Engineer: The target is a STAS/SEC14 domain-containing protein from unclassified Betaproteobacteria: MTFDLVWRKRGLVIHFKGVVDGKTLLSATYAVQSDKRFDELLYMVADYTDCSEFSASGIDLDQTIAMTIASSLTNAKFRLARVSTNPQVIAAADGYAAMPLNAFTVHTFPTLETAFEWLGVENL

The starting binder is a nanobody: QVQLVETGGGLVQPGGSLRLSCTASGFTLPILYMTWYRQAPGKQRELVAVIVWKNGRTNYTDSVRGRFTISRDNTKNMVYLQMNSLKPEDTAVYYCNVAGSSSWGQGTQVTVSS

Modelled complex:
């Protein structure tokens, strides 16, 4: 298991650990969006702080981005904060900009502290 | 194992129409979203359309919005892509996918040529 889910009231933090490949991202995305609590979320944090290798690319990454963007058709209220200093993780955010779905808010931050400040919620 | 079978492709003139069908089977998890992708020669596979399974809401990439319609039959685990006003740039192999699956079918070829 290379990710942990921490559910909060109307919030979710996903902690990725170790090697994160495209299948890991797809599994995490499915686990989140199939949970009953997803429809009422106000925020999600994708935390890559403990990610030692990010090898998601190509079609698997595109599928994850498409699923995340499509989730705005179910819940248009949440904001996604991505936490990483890894250039490969940061570059993956370009896929969100390439999608023509404007009802979704996502930003990348270097630390959990700055992500929680943007979200206006207390840190774990 | 998830199996995806795409049908309905063919050769059509610019301005013509085609309807693609996709059957999904072998999945052990509920369907959340179904999608259509396409891949033109020498290009990366790109998202075309998405449908949310439980509520039927849809979205499209800008290049097909207004011309293509994704729809579903949730009693048969089928998804469709109605393609109207086809252009040469729509030429590609079209693939459907079930959200969360890394499995792909062989796709169906759409060729728009005079």
């Amino acid at each position: 298991m290379t990710f942990d889910l921490v559910w909060r009231k109307r919030g979710l933090v996903i902690h990725f650990k170790g090697v994160v490949d495209g299948k890991t991202l797809l599994s995490a995305t499915y686990a989140v969006q199939s949970d009953k609590r997803f429809d009422e979320l106000l925020y999600m944090v994708a935390d890559y702080t403990d990610c030692s290798e990010f090898s998601a690319s190509g079609i698997d990454l595109d599928q994850t981005i498409a699923m995340t963007i499509a989730s705005s058709l179910t819940n248009a209220k949440f904001r996604l904060a991505r936490v990483s200093t890894n250039p490969q993780v940061i570059a993956a955010a370009d896929g969100y900009a390439a999608m023509p779905l404007n009802a979704f808010t996502v930003h990348t931050f270097p630390t959990l502290e700055t992500a929680f400040e943007w979200l206006g919620v207390e840190n774990l | 194992q998830v199996q995806l079978v795409e049908t309905g492709g063919g050769l059509v003139q610019p301005g013509g129409s085609l309807r693609l069908s996709c059957t999904a089977s072998g999945f052990t998890l509920p369907i959340l979203y179904m999608t259509w992708y396409r891949q033109a020669p020498g290009k990366q596979r790109e998202l075309v359309a998405v449908i949310v399974w439980k509520n039927g809401r849809t979205n499209y990439t800008d290049s097909v919005r207004g011309r293509f319609t994704i729809s579903r039959d949730n009693t048969k685990n089928m998804v469709y892509l109605q393609m109207n006003s086809l252009k040469p740039e729509d030429t590609a192999v079209y693939y459907c996918n079930v959200a969360g699956s890394s499995s792909w079918g062989q796709g169906t070829q759409v060729t728009v040529s005079s």

Where does it sit?

Analyst: On a mostly helical face. The target offers a hydrophobic stretch from Ala66 to Leu73, bordered by Tyr30, Gln33, Asp39 and Gln63. Numbering is sequential along each chain, not by an antibody scheme. Every structure and binding effect here is a prediction from modelled interfaces, not a measurement.

Engineer: Our template is the best design so far. The first round puts phenylalanine in place of Val52 and isoleucine in place of Asn59, CDR2 residues that both touch target Leu73. Does that hurt or help?

Analyst: It hurts predicted binding badly. No reliable pose emerges; the larger ring may crowd Leu73.

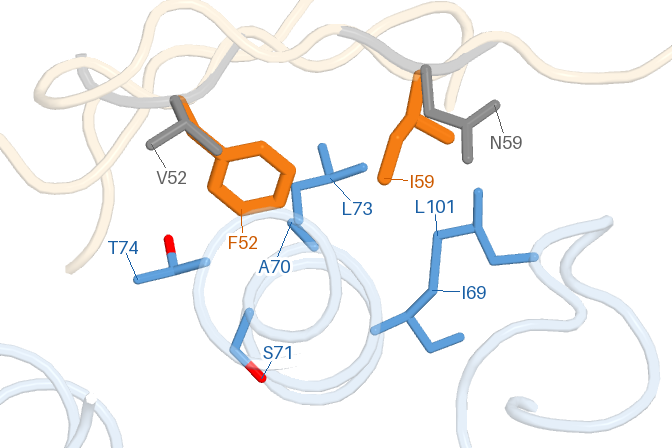
Phenylalanine for Val52 and isoleucine for Asn59, overlaid on the earlier pose near target Leu73, with old side chains gray, new ones orange and target residues blue. Dashes in these pictures mark polar contacts in a single prediction; the text counts only contacts that most of the models share.

Engineer: Phenylalanine in place of Leu32, which contacts target Tyr30, Gln33 and Ser34, and histidine in place of Arg57, which lies against target Leu73 and hydrogen-bonds its backbone. Keep or toss?

Analyst: Toss; predicted binding worsens. Histidine preserves both interactions, but phenylalanine touches only Gln33, suggesting a poorer fit in CDR1.

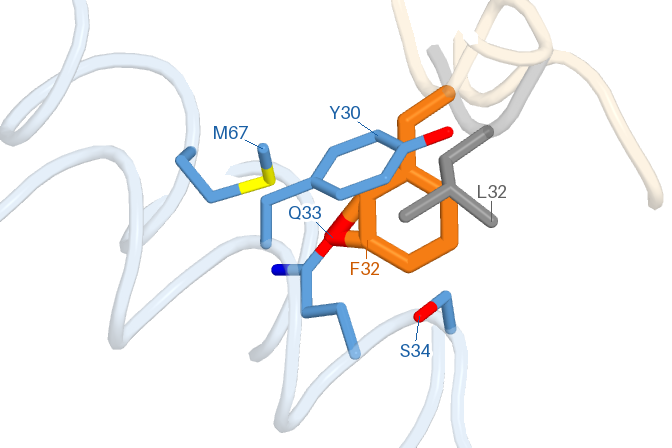
Phenylalanine for Leu32, near target Tyr30, Gln33 and Ser34.

Engineer: Leucine in place of Tyr33, which hydrogen-bonds target Gln33 and touches Ala70 and Ser71, plus serine in place of Arg57, beside target Leu73. Are they tolerated?

Analyst: No, predicted affinity falls. Leucine finds target Ala66, Ile69 and Ala70, and serine still touches Leu73, but both hydrogen bonds vanish, which may explain it.

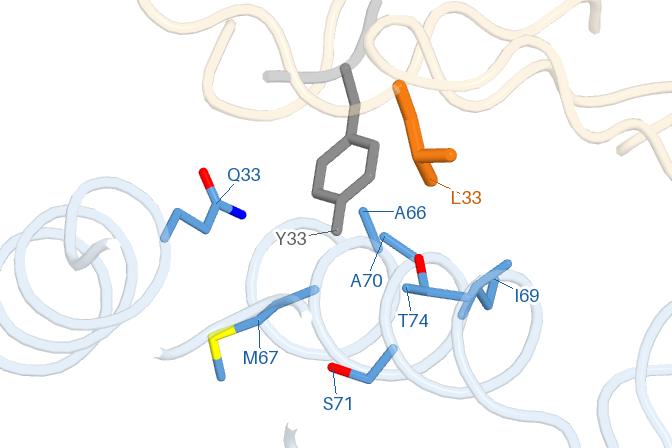
Leucine for Tyr33, near target Gln33, Ala66 and Ala70.

Engineer: Tell me what lysine in place of Tyr33 and tyrosine in place of Lys54 do to affinity. The former residue bonds to target Gln33, the latter forms a salt bridge with Asp39.

Analyst: They lower it sharply in the prediction, leaving no dependable pose. Losing both an aromatic contact and a charge pair is a plausible cause.

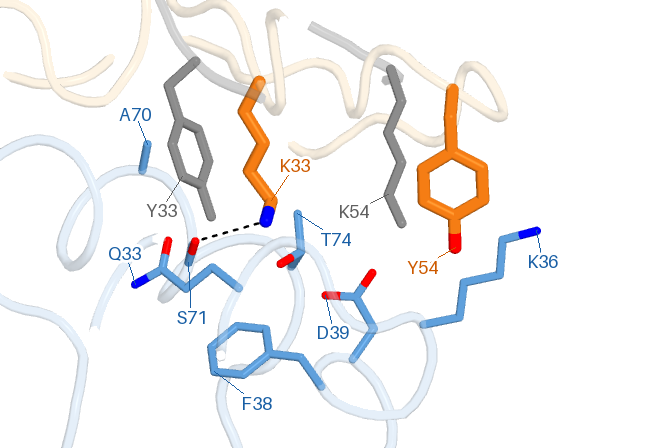
Lysine for Tyr33 and tyrosine for Lys54, near target Gln33 and Asp39.

Engineer: Histidine in place of Tyr33, threonine in place of Val50 and isoleucine in place of Ala99. The first two rest on target Ala70, the third on Met67. Is binding unchanged?

Analyst: No, predicted binding drops steeply, and the placement is uncertain. More polar groups may suit Ala70 poorly.

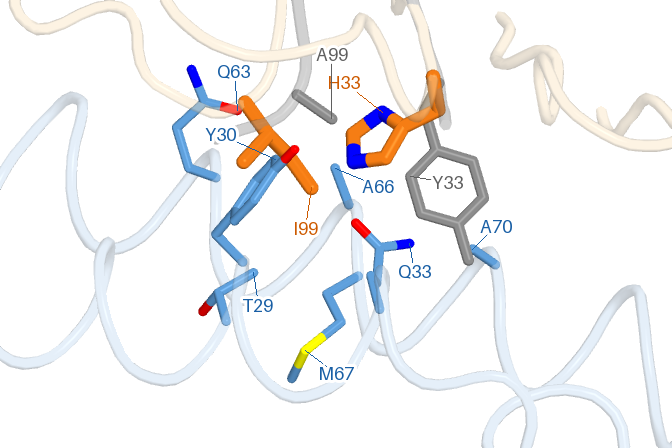
Histidine for Tyr33 and isoleucine for Ala99, near target Gln33, Met67 and Ala70.

Engineer: In CDR3, asparagine in place of Ala99, which rests on target Met67, and alanine in place of Gly100, which grazes Tyr30 and Met67. Hurt or help?

Analyst: They help predicted binding greatly, and this becomes the template. Asn99 meets target Tyr30, while Ala100 reaches Leu26 and Gln63. Framework Arg45 gains salt bridges to target Asp60 and Asp62, though binder Asn97 loses its bond to Gln63. The added methyl may fill space and steady the loop, but neither mutation can take sole credit.

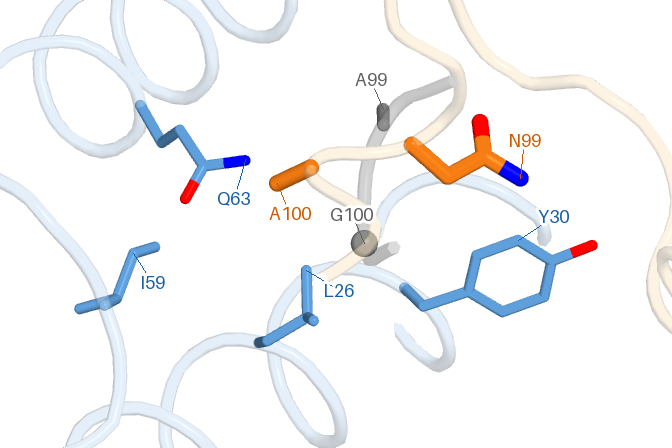
Asparagine for Ala99 and alanine for Gly100, with the designs superposed near target Leu26, Tyr30 and Gln63.

Engineer: Lysine in place of Tyr33, now against target Ala66, Met67 and Ala70, and proline in place of Val50, against Ala66, Ile69 and Ala70. Keep or toss?

Analyst: Toss; predicted binding is much worse, without a credible pose. Lysine brings charge to a greasy surface, and proline may distort the binder's strand.

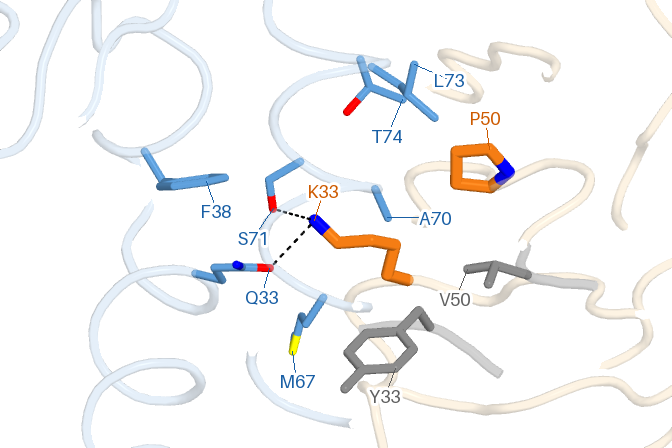
Lysine for Tyr33 and proline for Val50, near target Met67 and Ala70.

Engineer: Phenylalanine in place of Leu29, which touches target Tyr30, and aspartate in place of Val52, which touches Ala70 and Leu73. Tolerated?

Analyst: No, modelled affinity declines. The pose shifts, with Phe29 still on Tyr30. Asp52 touches target Thr74 and lies near Asp39, where like charges probably repel.

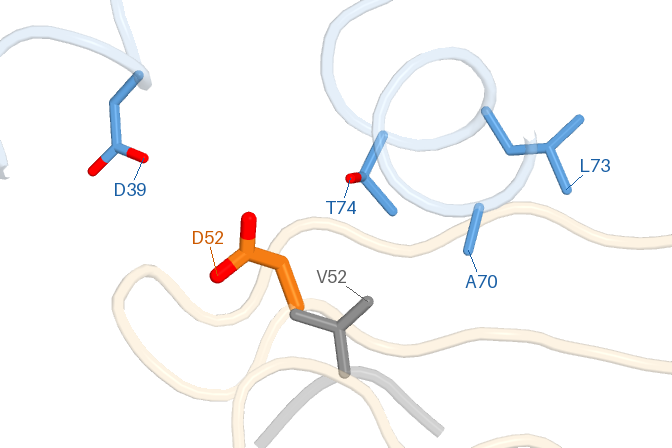
Aspartate for Val52, near target Asp39, Leu73 and Thr74.

Engineer: What do alanine in place of Leu32 and serine in place of Lys54 do to affinity? The leucine covers target Tyr30, Gln33 and Ser34; the lysine pairs with Asp39.

Analyst: They lower predicted affinity greatly, and no convincing complex forms. Both side chains are probably too short for those contacts, and serine is uncharged.

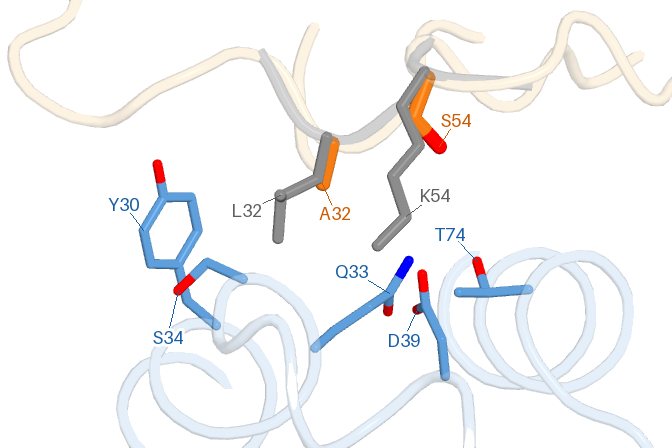
Alanine for Leu32 and serine for Lys54, overlaid on the earlier pose near target Tyr30 and Asp39.

Engineer: Valine in place of Tyr33, aspartate in place of Lys54 and tyrosine in place of Asn99. Those positions face the target's Met67 region, Asp39 and Tyr30, respectively. Does binding stay the same?

Analyst: No, it falls a long way in the prediction, with no settled pose. Placing an acid opposite Asp39 is one likely liability.

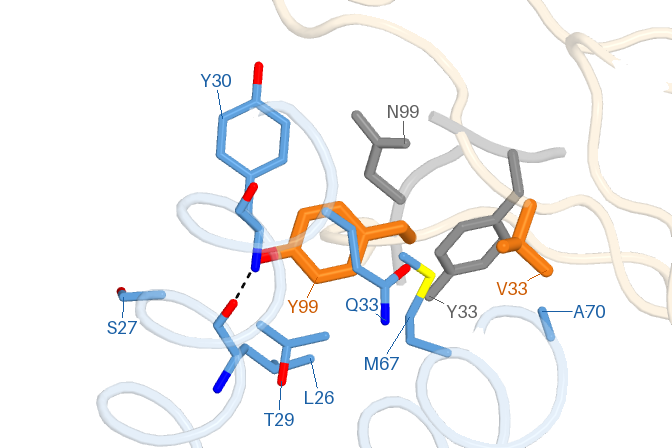
Valine for Tyr33 and tyrosine for Asn99, near target Tyr30 and Met67.

Engineer: Asparagine in place of Tyr33, arginine in place of Val50 and leucine in place of Val52. Together the originals cover the target from Ala66 to Leu73. Hurt or help?

Analyst: They hurt predicted binding severely. The pose is unreliable, perhaps because an amide and a charge are poor partners for that hydrophobic stretch.

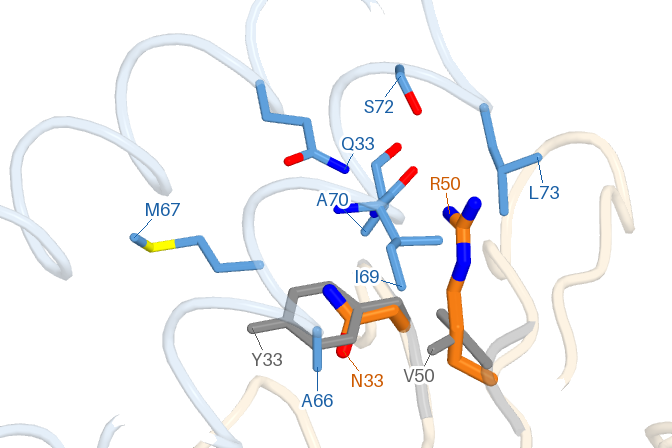
Arginine for Val50 and asparagine for Tyr33, overlaid on the earlier pose near target Ala66, Ile69 and Ala70.

Engineer: Tryptophan in place of Val50, lysine in place of Asn55 and tryptophan in place of Ala100. Val50 sits by target Ile69, Asn55 bonds to Leu73's backbone, and Ala100 touches Leu26 and Gln63. Keep or toss?

Analyst: Toss; predicted binding is far weaker, with no trustworthy pose. Tryptophans may not fit where small residues sat.

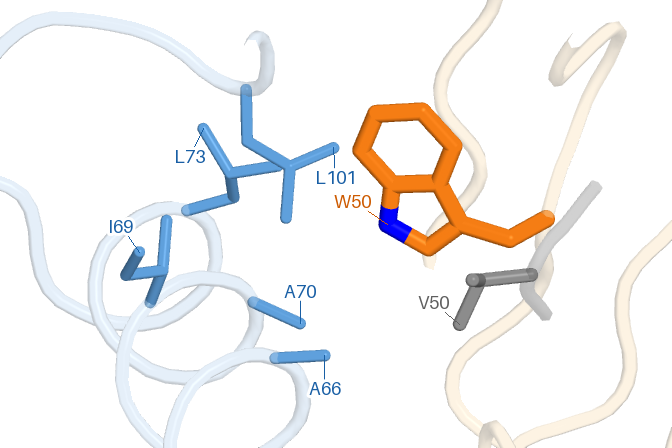
Tryptophan for Val50, near target Ala66, Ile69 and Ala70.

Engineer: Isoleucine in place of Leu32, leucine in place of Asn59 and proline in place of Ser101. The first two touch target Tyr30 and Ile69, respectively, and the serine's backbone bonds to Gln63. Tolerated?

Analyst: No, much predicted affinity is lost, along with any clear pose. Proline lacks a backbone NH and restricts the loop, which might disrupt the Gln63 bond.

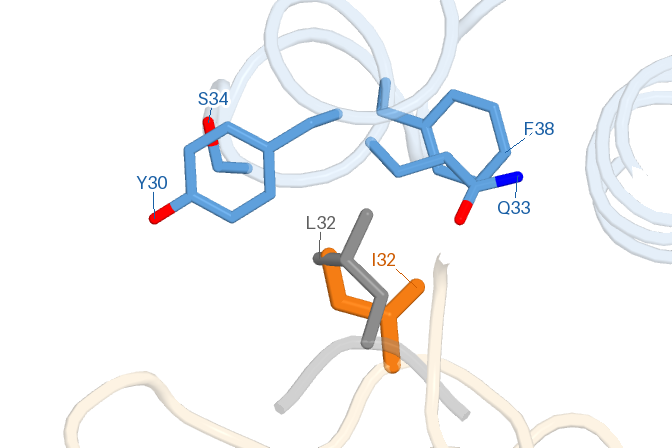
Isoleucine for Leu32, near target Tyr30, Gln33 and Ser34.

Engineer: Tell me the effect of aspartate in place of Leu29, glutamate in place of Tyr33 and leucine in place of Asn59. These face target Tyr30, the Met67 region and Ile69, in that order.

Analyst: Predicted affinity is much lower. Asp29 keeps target Tyr30 and Leu59 adds Leu101, but Glu33 sets a charge against Met67 and Ala70, and binder Arg45 loses both salt bridges. Either change could be costly.

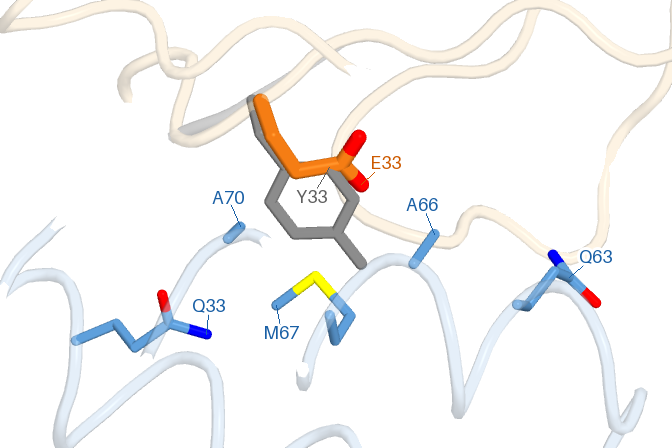
Glutamate for Tyr33, near target Ala66, Met67 and Ala70.

Engineer: Glycine in place of Leu29, which touches target Tyr30, and lysine in place of Arg57, which contacts Leu73 and bonds to its backbone. Is binding unchanged?

Analyst: No, predicted binding goes down. Glycine only brushes Tyr30, and lysine keeps the packing without the bond. New contacts around target Met99 and Pro100 apparently don't compensate.

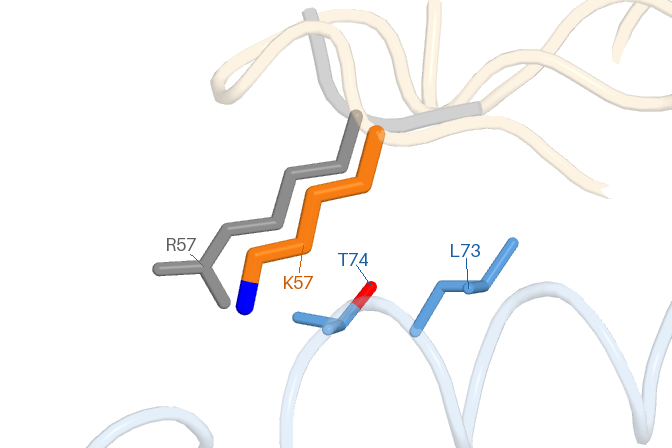
Lysine for Arg57, near target Leu73 and Thr74.

Engineer: Glycine in place of Pro30, asparagine in place of Ile31 and lysine in place of Arg57. Pro30's backbone bonds to target Tyr30, Ile31 has no lasting contact, and Arg57 holds Leu73. Hurt or help?

Analyst: They help predicted binding, giving a new template. The pose shifts: binder residues 29, 30 and 32 leave target Tyr30, while Asn31 bonds to Asp35's backbone and touches Phe38 and Asp39. Binder Tyr33 bonds to target Gln33 and gains Phe38. Lys57 again just rests on Leu73, so I suspect the gain comes from CDR1, with glycine perhaps freeing the loop.

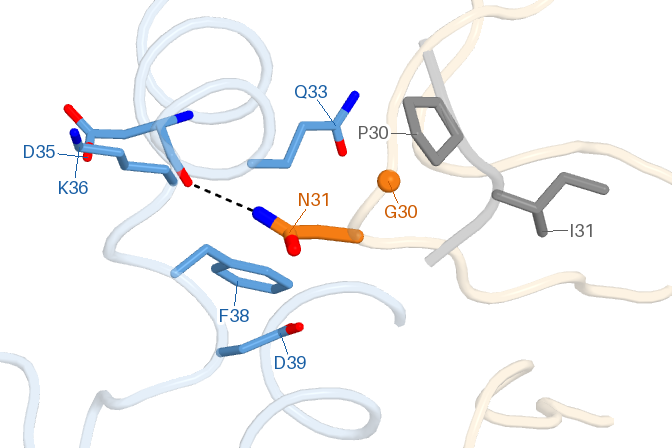
Glycine for Pro30 and asparagine for Ile31, with the designs superposed near target Asp35, Phe38 and Asp39.

Engineer: Phenylalanine in place of Val50, arginine in place of Lys54 and serine in place of Ala100. Val50 touches target Ala66 and Ile69, Lys54 pairs with Asp39, and Ala100 touches Tyr30 and Gln63, its backbone bonding to Gln33. Keep or toss?

Analyst: Toss; predicted binding worsens greatly. Phenylalanine covers more helix and arginine keeps the bridge, but serine gives up target Tyr30 and Gln33 for bonds to Gln63. Binder Asn31 also loses its Asp35 bond, so the added bulk may unseat neighboring loops.

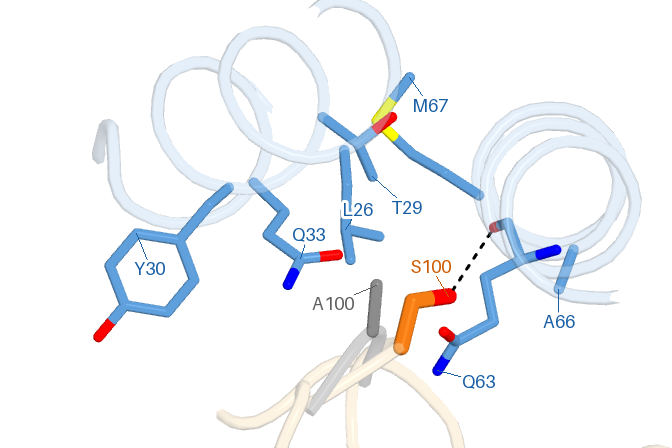
Serine for Ala100, near target Tyr30, Gln33 and Gln63.

Engineer: Phenylalanine in place of Leu29, now without a steady partner, lysine in place of Thr35, which skims target Ala66, and glutamine in place of Asn59, on Leu73. Tolerated?

Analyst: No, predicted affinity plunges. Phe29 finds no partner, Lys35 bonds to target Gln63, and Gln59 adds Ile69 and Leu101. Binder Tyr33 swaps its bond from target Gln33 to Asp39 and leaves Ala66. The contacts don't clearly explain so large a loss.

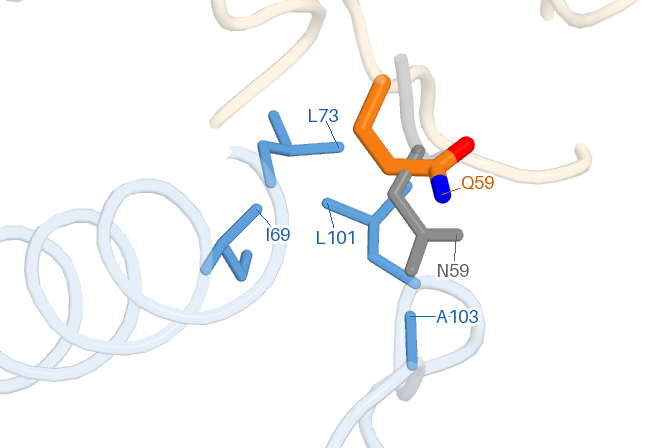
Glutamine for Asn59, near target Ile69, Leu73 and Leu101.

Engineer: What about glycine in place of Leu29, isoleucine in place of Asn31 and proline in place of Ala100? Leu29 is unengaged, Asn31 bonds to target Asp35, and Ala100 to Gln33.

Analyst: They lower predicted affinity sharply. Gly29 skims target Tyr30 and Pro100 touches Leu26, Tyr30 and Met67, but Ile31 holds nothing. The Asp35 bond goes, as do the Gln33 bonds from binder positions 33 and 100, probably outweighing the new packing.

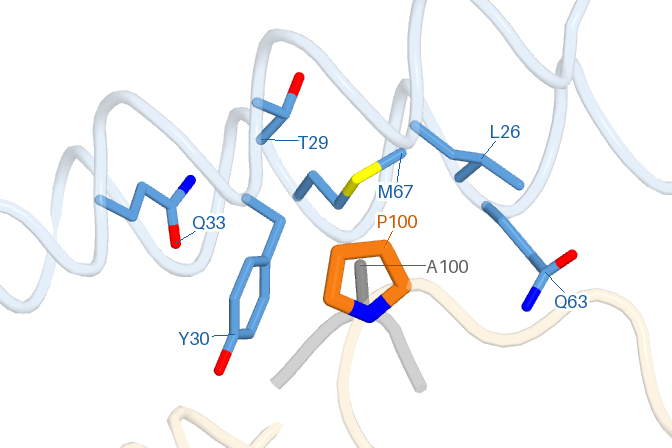
Proline for Ala100, near target Leu26, Tyr30 and Met67.

Engineer: Which design comes out best?

Analyst: The template carrying Gly30, Asn31, Lys57, Asn99 and Ala100. Its interface is confidently modelled, and it is predicted to bind far better than the start: QVQLVETGGGLVQPGGSLRLSCTASGFTLGNLYMTWYRQAPGKQRELVAVIVWKNGKTNYTDSVRGRFTISRDNTKNMVYLQMNSLKPEDTAVYYCNVNASSSWGQGTQVTVSS

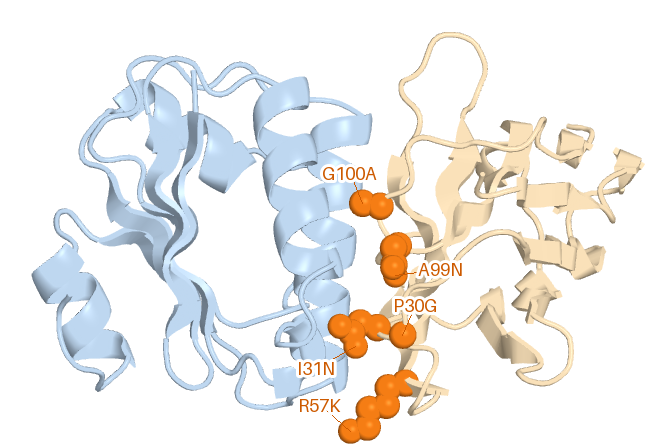
The final complex, with the target pale blue, the binder pale orange and side chains that differ from the start as orange spheres.

Engineer: What does this target want from a binder?

Analyst: The predictions favor tyrosine at binder position 33, its ring on target Phe38, Ala66, Met67 and Ala70 and its hydroxyl available to Gln33. They favor compact valines at 50 and 52 against the hydrophobic stretch, Lys54 opposite target Asp39, and asparagine at 31 to reach Asp35's backbone.

In CDR3, they favor Asn99 with a small Ala100, and backbones at 100 and 101 able to bond to target Gln33 and Gln63. Binder Asn55, Lys57 and Asn59 surround target Leu73, while framework Tyr37, Arg45, Leu47 and Trp104 cover the region from target Ile59 to Ala66.

They disfavor charge on the hydrophobic stretch, acids near target Asp39, bulky rings at 50, 52 or 100, and proline at 100 or 101. Because mutations always come in groups here, each single-position preference remains an inference.